Designing a nanobody against RuvC

The target is the bacterial crossover junction endodeoxyribonuclease RuvC.

Target sequence: MTAPAELVLGIDPGTARTGYGLVQHTASGGLRMVAYGVIETEAGQPMGERLLRLESELEALLAEHRPAGAGVERLYFDRNVSSALTVGQARGVVLLMLARHAIPMTEYTPREVKQAVVGYGGADKKQMQAMVRLLLEMDHEPRPDDAADALAIAICHAHASRTRQRLQEAG

Starting nanobody, numbered sequentially along the chain: QVQLQESGGGLVQPGGSLRLSCAASGSDIRILNVGWYRQPPGKQREWVATIGSSDNTQYADSVKGRFAISRDNAKNTVYLQMNDLKPEDTAVYYCNAPLFKSGSWGQGTQVTVSS

Computed backbone of the complex, before any changes:
């Protein structure tokens, strides 16, 4: 294999808080955390200003790291309607920015992320955070929850993209 | 091409102990993270414990302090030592490496805890 370790991005969109996580494969076949955090906006600002803040921070992130692909959490049906609408606005910015940078993206349900990270789709938040810490060999569980969720999405996508790459190389 | 085979299940009384084995075969594998899972009768499969490549471990709350996961590199095997077993631990137990190979479960090994 001549390609370097693949860097992938996980994003958990939200207007007040958008979580992000960057992971890459190691030579041994495991995963390494490269960066993670939360993009925050102030609830008192007009929504357009908040979305501009999100766009600006995402631009810096994508320009610096240039991930080869991204995982984004799919909107979950059980959410409160007003929460779903505001998440949708943040999500639109995320999708736009990924497209602008020509970064391919895949959407994952919460069940798919849990299946990839813990090994079954019924995992709770505590189990997810413990497994993110274990899989990325972190000294402590990632904080805040939005960043931990984004790292989980990144782990899920890294696994899915490695499987896809292996199938293409075999075929 | 890694295959994982579970063994060591059986019938035990409450308070008893069992050790389950997850034997790996395949020449090129790095079993980075091996987890144990269980499916109680009539319920969905649930996570039990995981050992990572650095021998770091994580346990479900329901088994902390009673179960211990370990690795024996010489035998290419991961063990789940189950102590102080309870009727609620009755299940088919599976091992799997979800990040390395997912979507395929073995036959499992039955653990039955009854008086």
């Amino acid at each position: 294999m001549t390609a370097p370790a693949e860097l992938v991005l996980g994003i958990d969109p939200g207007t007040a808080r958008t979580g992000y996580g960057l992971v890459q494969h190691t030579a041994s076949g495991g995963l390494r955390m490269v960066a993670y955090g939360v993009i925050e906006t102030e609830a008192g600002q007009p929504m357009g200003e908040r979305l501009l803040r999100l766009e600006s921070e995402l631009e810096a992130l994508l320009a610096e790291h240039r991930p080869a692909g991204a995982g984004v959490e799919r909107l979950y049906f059980d959410r409160n309607v007003s929460s779903a609408l505001t998440v949708g606005q943040a999500r639109g910015v995320v999708l736009l920015m990924l497209a602008r940078h020509a970064i391919p993206m895949t959407e994952y349900t919460p069940r798919e992320v849990k299946q990839a990270v813990v090994g079954y789709g019924g995992a709770d938040k505590k189990q997810m955070q413990a497994m993110v810490r274990l899989l990325l060999e972190m000294d402590h569980e990632p904080r805040p929850d939005d960043a931990a969720d984004a790292l989980a999405i990144a782990i899920c996508h890294a696994h899915a993209s490695r499987t896809r790459q292996r199938l293409q190389e075999a075929g | 091409q890694v295959q994982l085979q579970e063994s060591g299940g059986g019938l035990v009384q409450p308070g008893g102990s069992l050790r389950l084995s997850c034997a790996a075969s395949g020449s090129d594998i790095r079993i980075l993270n091996v987890g144990w899972y269980r499916q109680p009768p009539g319920k969905q499969r649930e996570w039990v414990a995981t050992i990572g490549s650095s021998d770091n471990t994580q346990y479900a709350d329901s088994v902390k302090g009673r179960f211990a996961i370990s690795r024996d590199n010489a035998k290419n095997t991961v063990y789940l030592q189950m102590n102080d077993l309870k009727p609620e631990d009755t299940a088919v137990y599976y091992c799997n490496a979800p990040l390395f190979k997912s979507g395929s479960w073995g036959q499992g090994t039955q653990v039955t805890v009854s008086s």

All structures and outcomes here come from a structural model, so they are plausible predictions that no measurement has checked.

The first round, R30K+L99V, is predicted to bind more weakly than the start and is dropped. Binder R30, in CDR1, has no stable target contact, whereas L99, in CDR3, packs against target L135, I155 and H159 and hydrogen-bonds to H159 through its backbone. Valine may be too short to reach these partners, but the variant cannot be placed reliably.

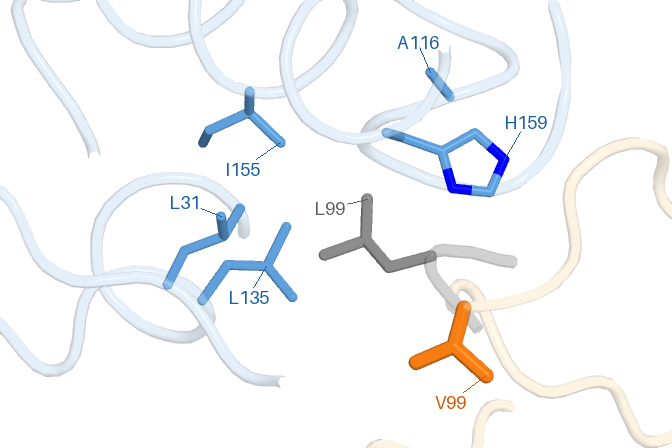
L99V, overlaid on the earlier pose near target L135, I155 and H159, with the old side chain gray, the new one orange and target residues blue. Dashes in these pictures mark polar contacts in a single prediction; some don't hold up in repeat predictions, and the text doesn't count them.

R30E+T57S also gives weaker predicted binding. It reverses the charge at binder position 30 and takes a methyl group from T57, a CDR2 residue that grazes target L134. The pose is uncertain, and so is the cause.

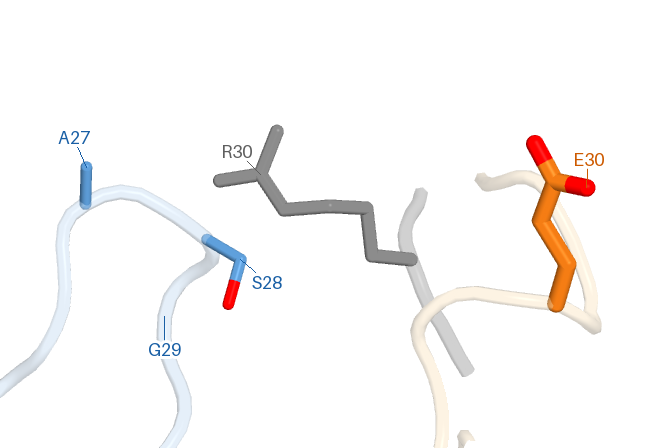
R30E, overlaid on the earlier pose near target A27, S28 and G29.

With R30K+G52A+S53D, the nanobody is again expected to bind more weakly. In CDR2, binder G52 brushes target L134 and S53 hydrogen-bonds to target E137. Aspartate could repel that glutamate, though no dependable pose confirms it.

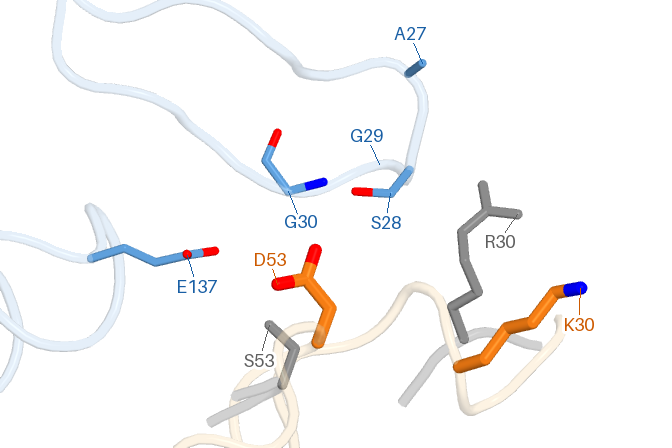
S53D and R30K, with target S28, G29 and E137.

R30K alone leaves predicted binding about the same and is not kept. Neither arginine nor lysine holds a target contact. The earlier losses involving R30K therefore probably came from its companion edits.

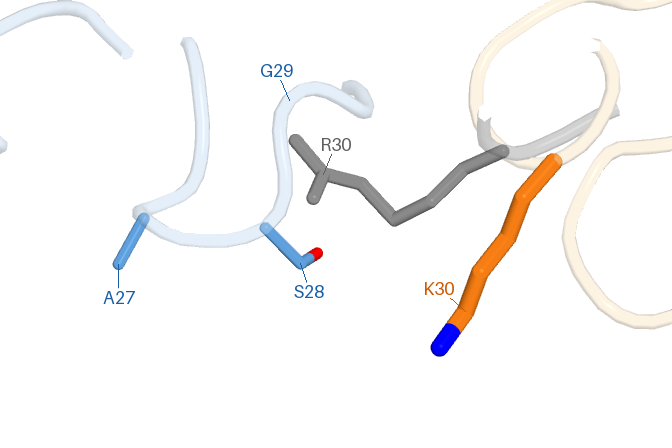
R30K near target A27, S28 and G29.

R30P+L99I is predicted to weaken binding, and the model finds no convincing placement. Isoleucine, like valine, branches close to the backbone and may fit poorly where binder L99 meets target L135 and H159. Proline could also distort CDR1.

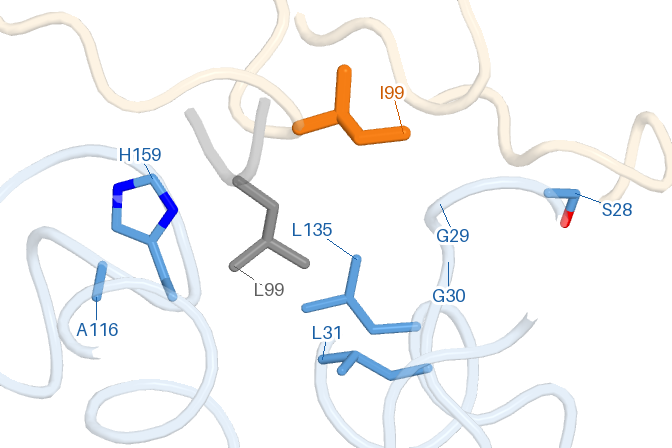
L99I, overlaid on the earlier pose near target L31, L135 and H159.

Q58L is predicted to bind more tightly and becomes the working design. Binder Q58, in CDR2, lies against target A130 and L134; leucine keeps both and adds M131. This stretch of helix offers a nonpolar surface, which likely suits a hydrocarbon side chain better than an amide.

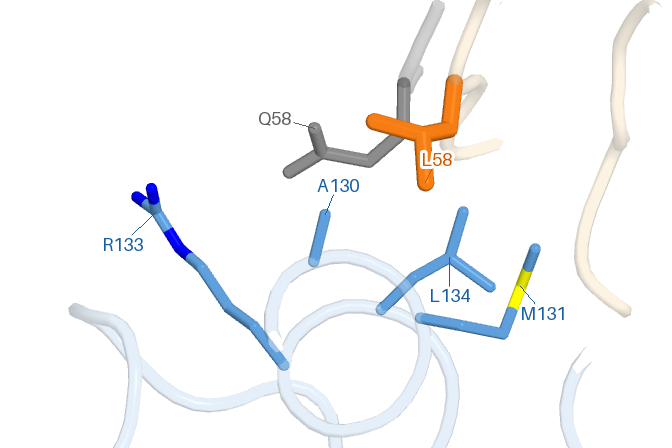
Q58L with target A130, M131 and L134.

Next, F100L binds more weakly in the prediction and is set aside. Binder F100, in CDR3, only skims target G29 and R166, and leucine makes no lasting contact. Binder framework residue W47 also loses target Y120 and Q127, so the ring may help position the nanobody as a whole.

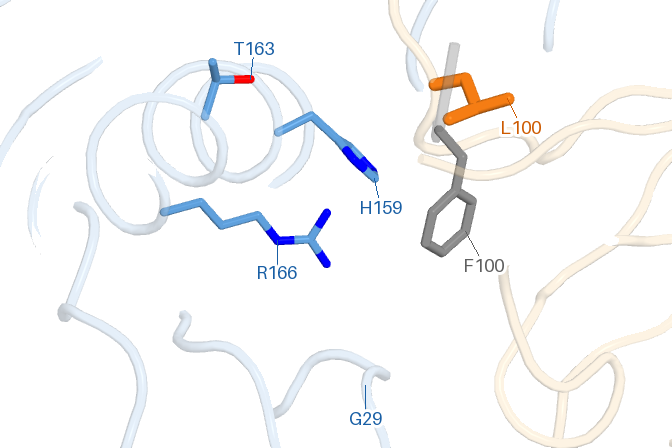
F100L near target G29, H159 and R166.

G52I+D55G+L99F yields tighter predicted binding, and all three edits enter the working design. Binder I52 packs on target L134 and E137, where glycine hardly reached L134. Binder F99 trades leucine's contact with target L135 for packing on target L31 and H159, plus a backbone hydrogen bond to H159. Binder position 55 stays out of steady contact. The larger nonpolar side chains plausibly fill empty space, but no edit can be credited alone.

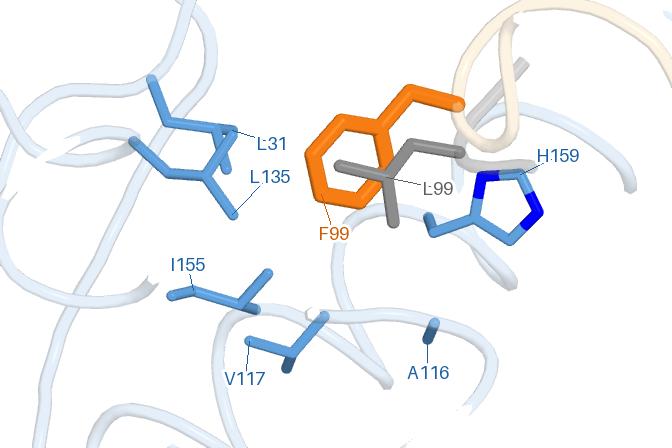
L99F with target L31, L135 and H159.

T57S+L58V is predicted to bind much more weakly and is discarded. Binder position 57 grazes target L134 either way, while V58 keeps target M131 and L134 but loses A130. Valine's shorter reach is a reasonable suspect, although T57S has now appeared in two weaker variants.

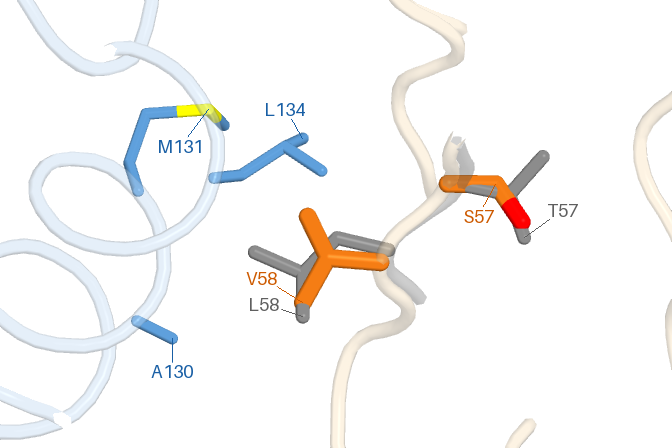
L58V and T57S with target A130, M131 and L134.

Predicted binding is also far weaker for I31Y+L58F+F100L, which has no trustworthy pose. Beforehand, binder I31 in CDR1 lightly touches target S28 and G29, L58 rests on target A130, M131 and L134, and F100 now packs on target R162. The new rings may crowd their sites, but F100L was already unfavorable alone.

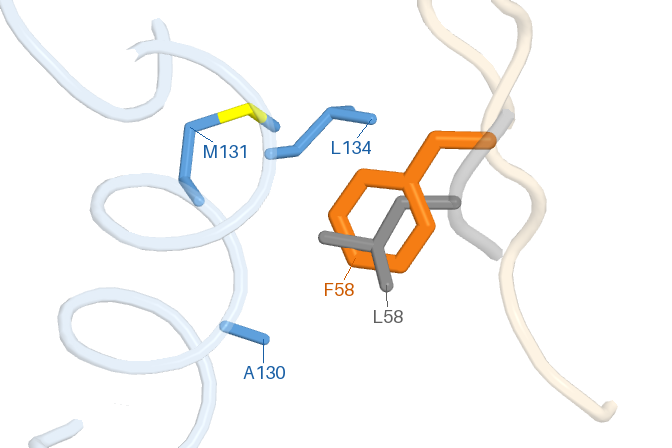
L58F with target A130, M131 and L134.

N33P+P98L is expected to bind more tightly and is carried into the working design. In CDR1, binder P33 packs on target L135, which asparagine was only brushing, and binder I31 gains packing on target G29. In CDR3, binder P98 had packed on target G119 and made a backbone hydrogen bond to H159; L98 instead lightly touches target Q115 through G119 and H159. Proline's nonpolar ring may suit L135 and steady CDR1, though the two edits are not separated.

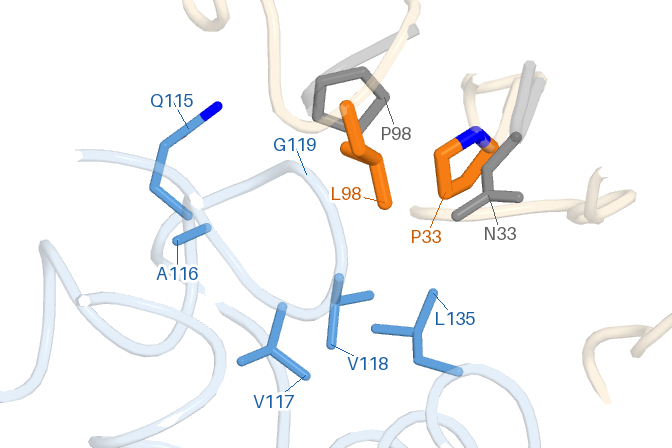
P98L and N33P with target Q115 through G119 and L135.

For I52M+K101Y, the model predicts weaker binding, so the working design stands. Binder M52 keeps target L134 but exchanges E137 for L135, while CDR3 position 101 skims target T163 before and after. Binder S54 loses its hydrogen bond to target E137, and binder I31 its packing on target G29. The longer, flexible methionine may shift the loops, though tyrosine could contribute.

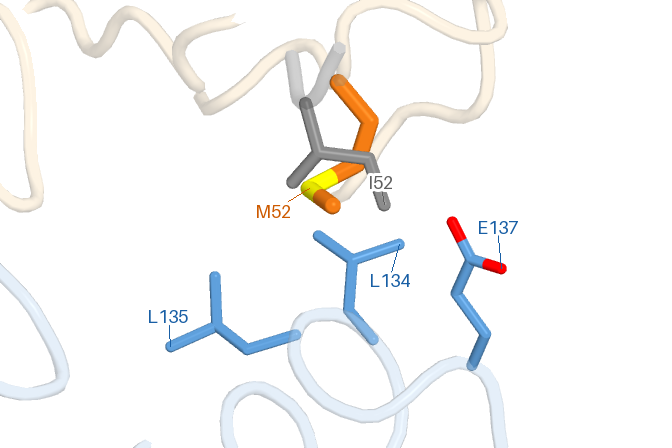
I52M with target L134, L135 and E137.

I52H is predicted to bind far more weakly and is dropped. Histidine retains target L134 and E137 and adds L135, while binder I31 again loses target G29. Touching more of the target evidently need not help: a polar ring probably fits these leucines less well than isoleucine does.

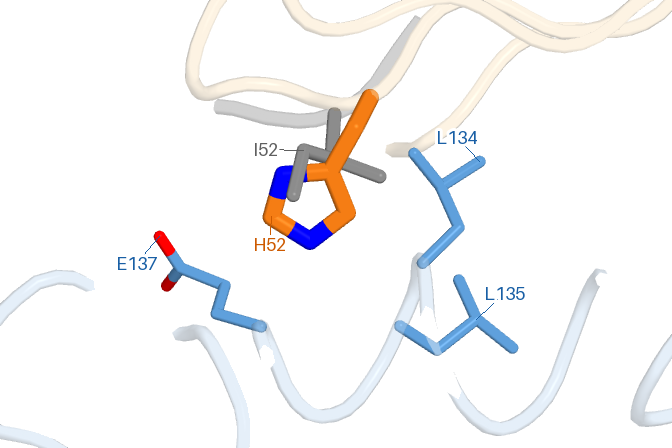
I52H with target L134, L135 and E137.

I52V+T57Q+F99A brings a large predicted weakening and is not adopted. Binder V52 holds target L134 but loses E137, and Q57 grazes L134 as threonine did. Binder F99, whose backbone by now hydrogen-bonds to target T163, gives way to an alanine that only brushes H159 and T163. Shrinking two nonpolar side chains may leave gaps, but their shares of the loss are unknown.

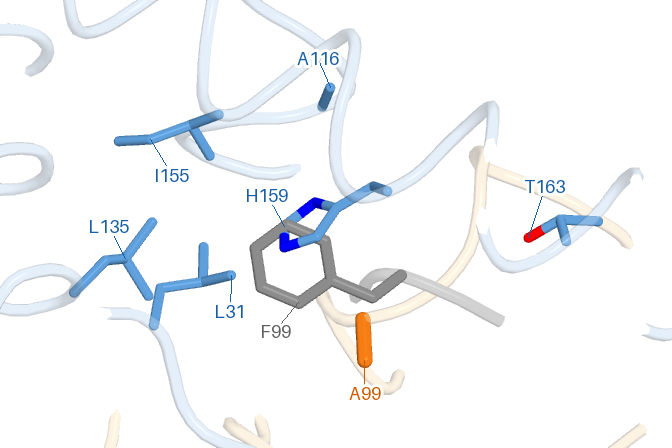
F99A with target L31, H159 and T163.

L58K, too, is predicted to bind much more weakly. Binder L58's packing on target A130 and M131 is replaced by contact with L134, and lysine's positive charge sits close to target R133. Repulsion and lost packing likely outweigh a new hydrogen bond from binder N56 to target E137.

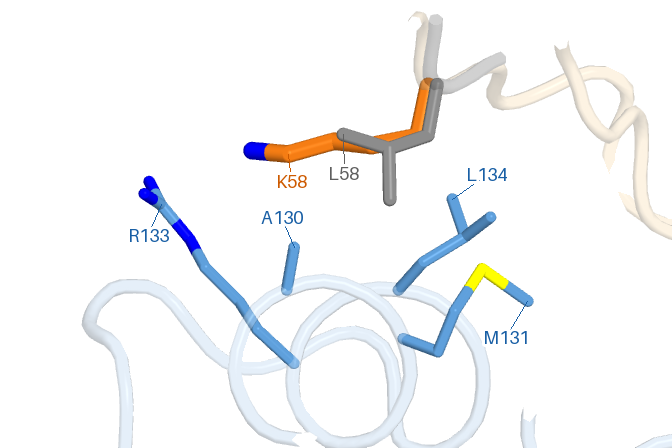
L58K with target A130, M131, R133 and L134.

The best design overall carries N33P+G52I+D55G+Q58L+P98L+L99F. It is predicted to bind much more tightly than the start, with moderate confidence in the modelled interface.

Final sequence: QVQLQESGGGLVQPGGSLRLSCAASGSDIRILPVGWYRQPPGKQREWVATIISSGNTLYADSVKGRFAISRDNAKNTVYLQMNDLKPEDTAVYYCNALFFKSGSWGQGTQVTVSS

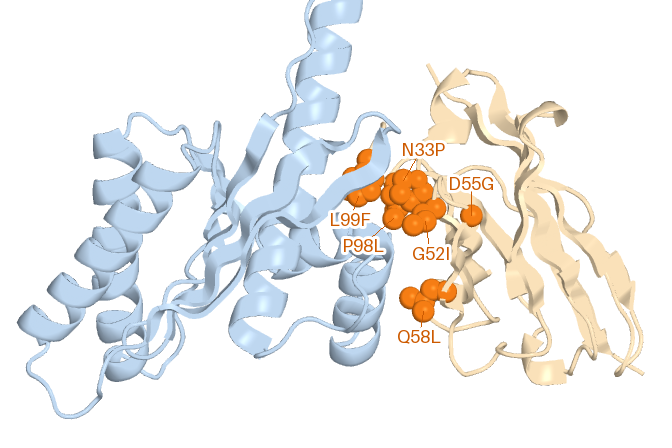
The final complex, with the target pale blue, the binder pale orange and side chains that differ from the start as orange spheres.

The predictions favor a binder that covers target A130, M131, L134 and L135 with well-fitted nonpolar groups. Leucine at binder position 58 has the clearest support. Isoleucine is preferred at 52, with T50 and P33 covering more of the patch. In CDR3, L98 and F99 are favored as parts of combined edits, with F99's backbone bonding to target T163, and F100 is worth keeping.

Other contacts, never edited directly, complete the modelled interface. Binder W47 packs on target V118, Y120, Q127 and M131, and binder Y37 hydrogen-bonds to the backbone of V118. Binder S54 hydrogen-bonds to target E137, and binder D61 forms a salt bridge with target K126.

The predictions argue most directly against lysine at binder position 58, beside target R133, histidine at 52 and leucine at 100. Less certainly, because these came with other edits, they disfavor valine or phenylalanine at 58, methionine or valine at 52, alanine, valine or isoleucine at 99, and an acid at 53, near target E137.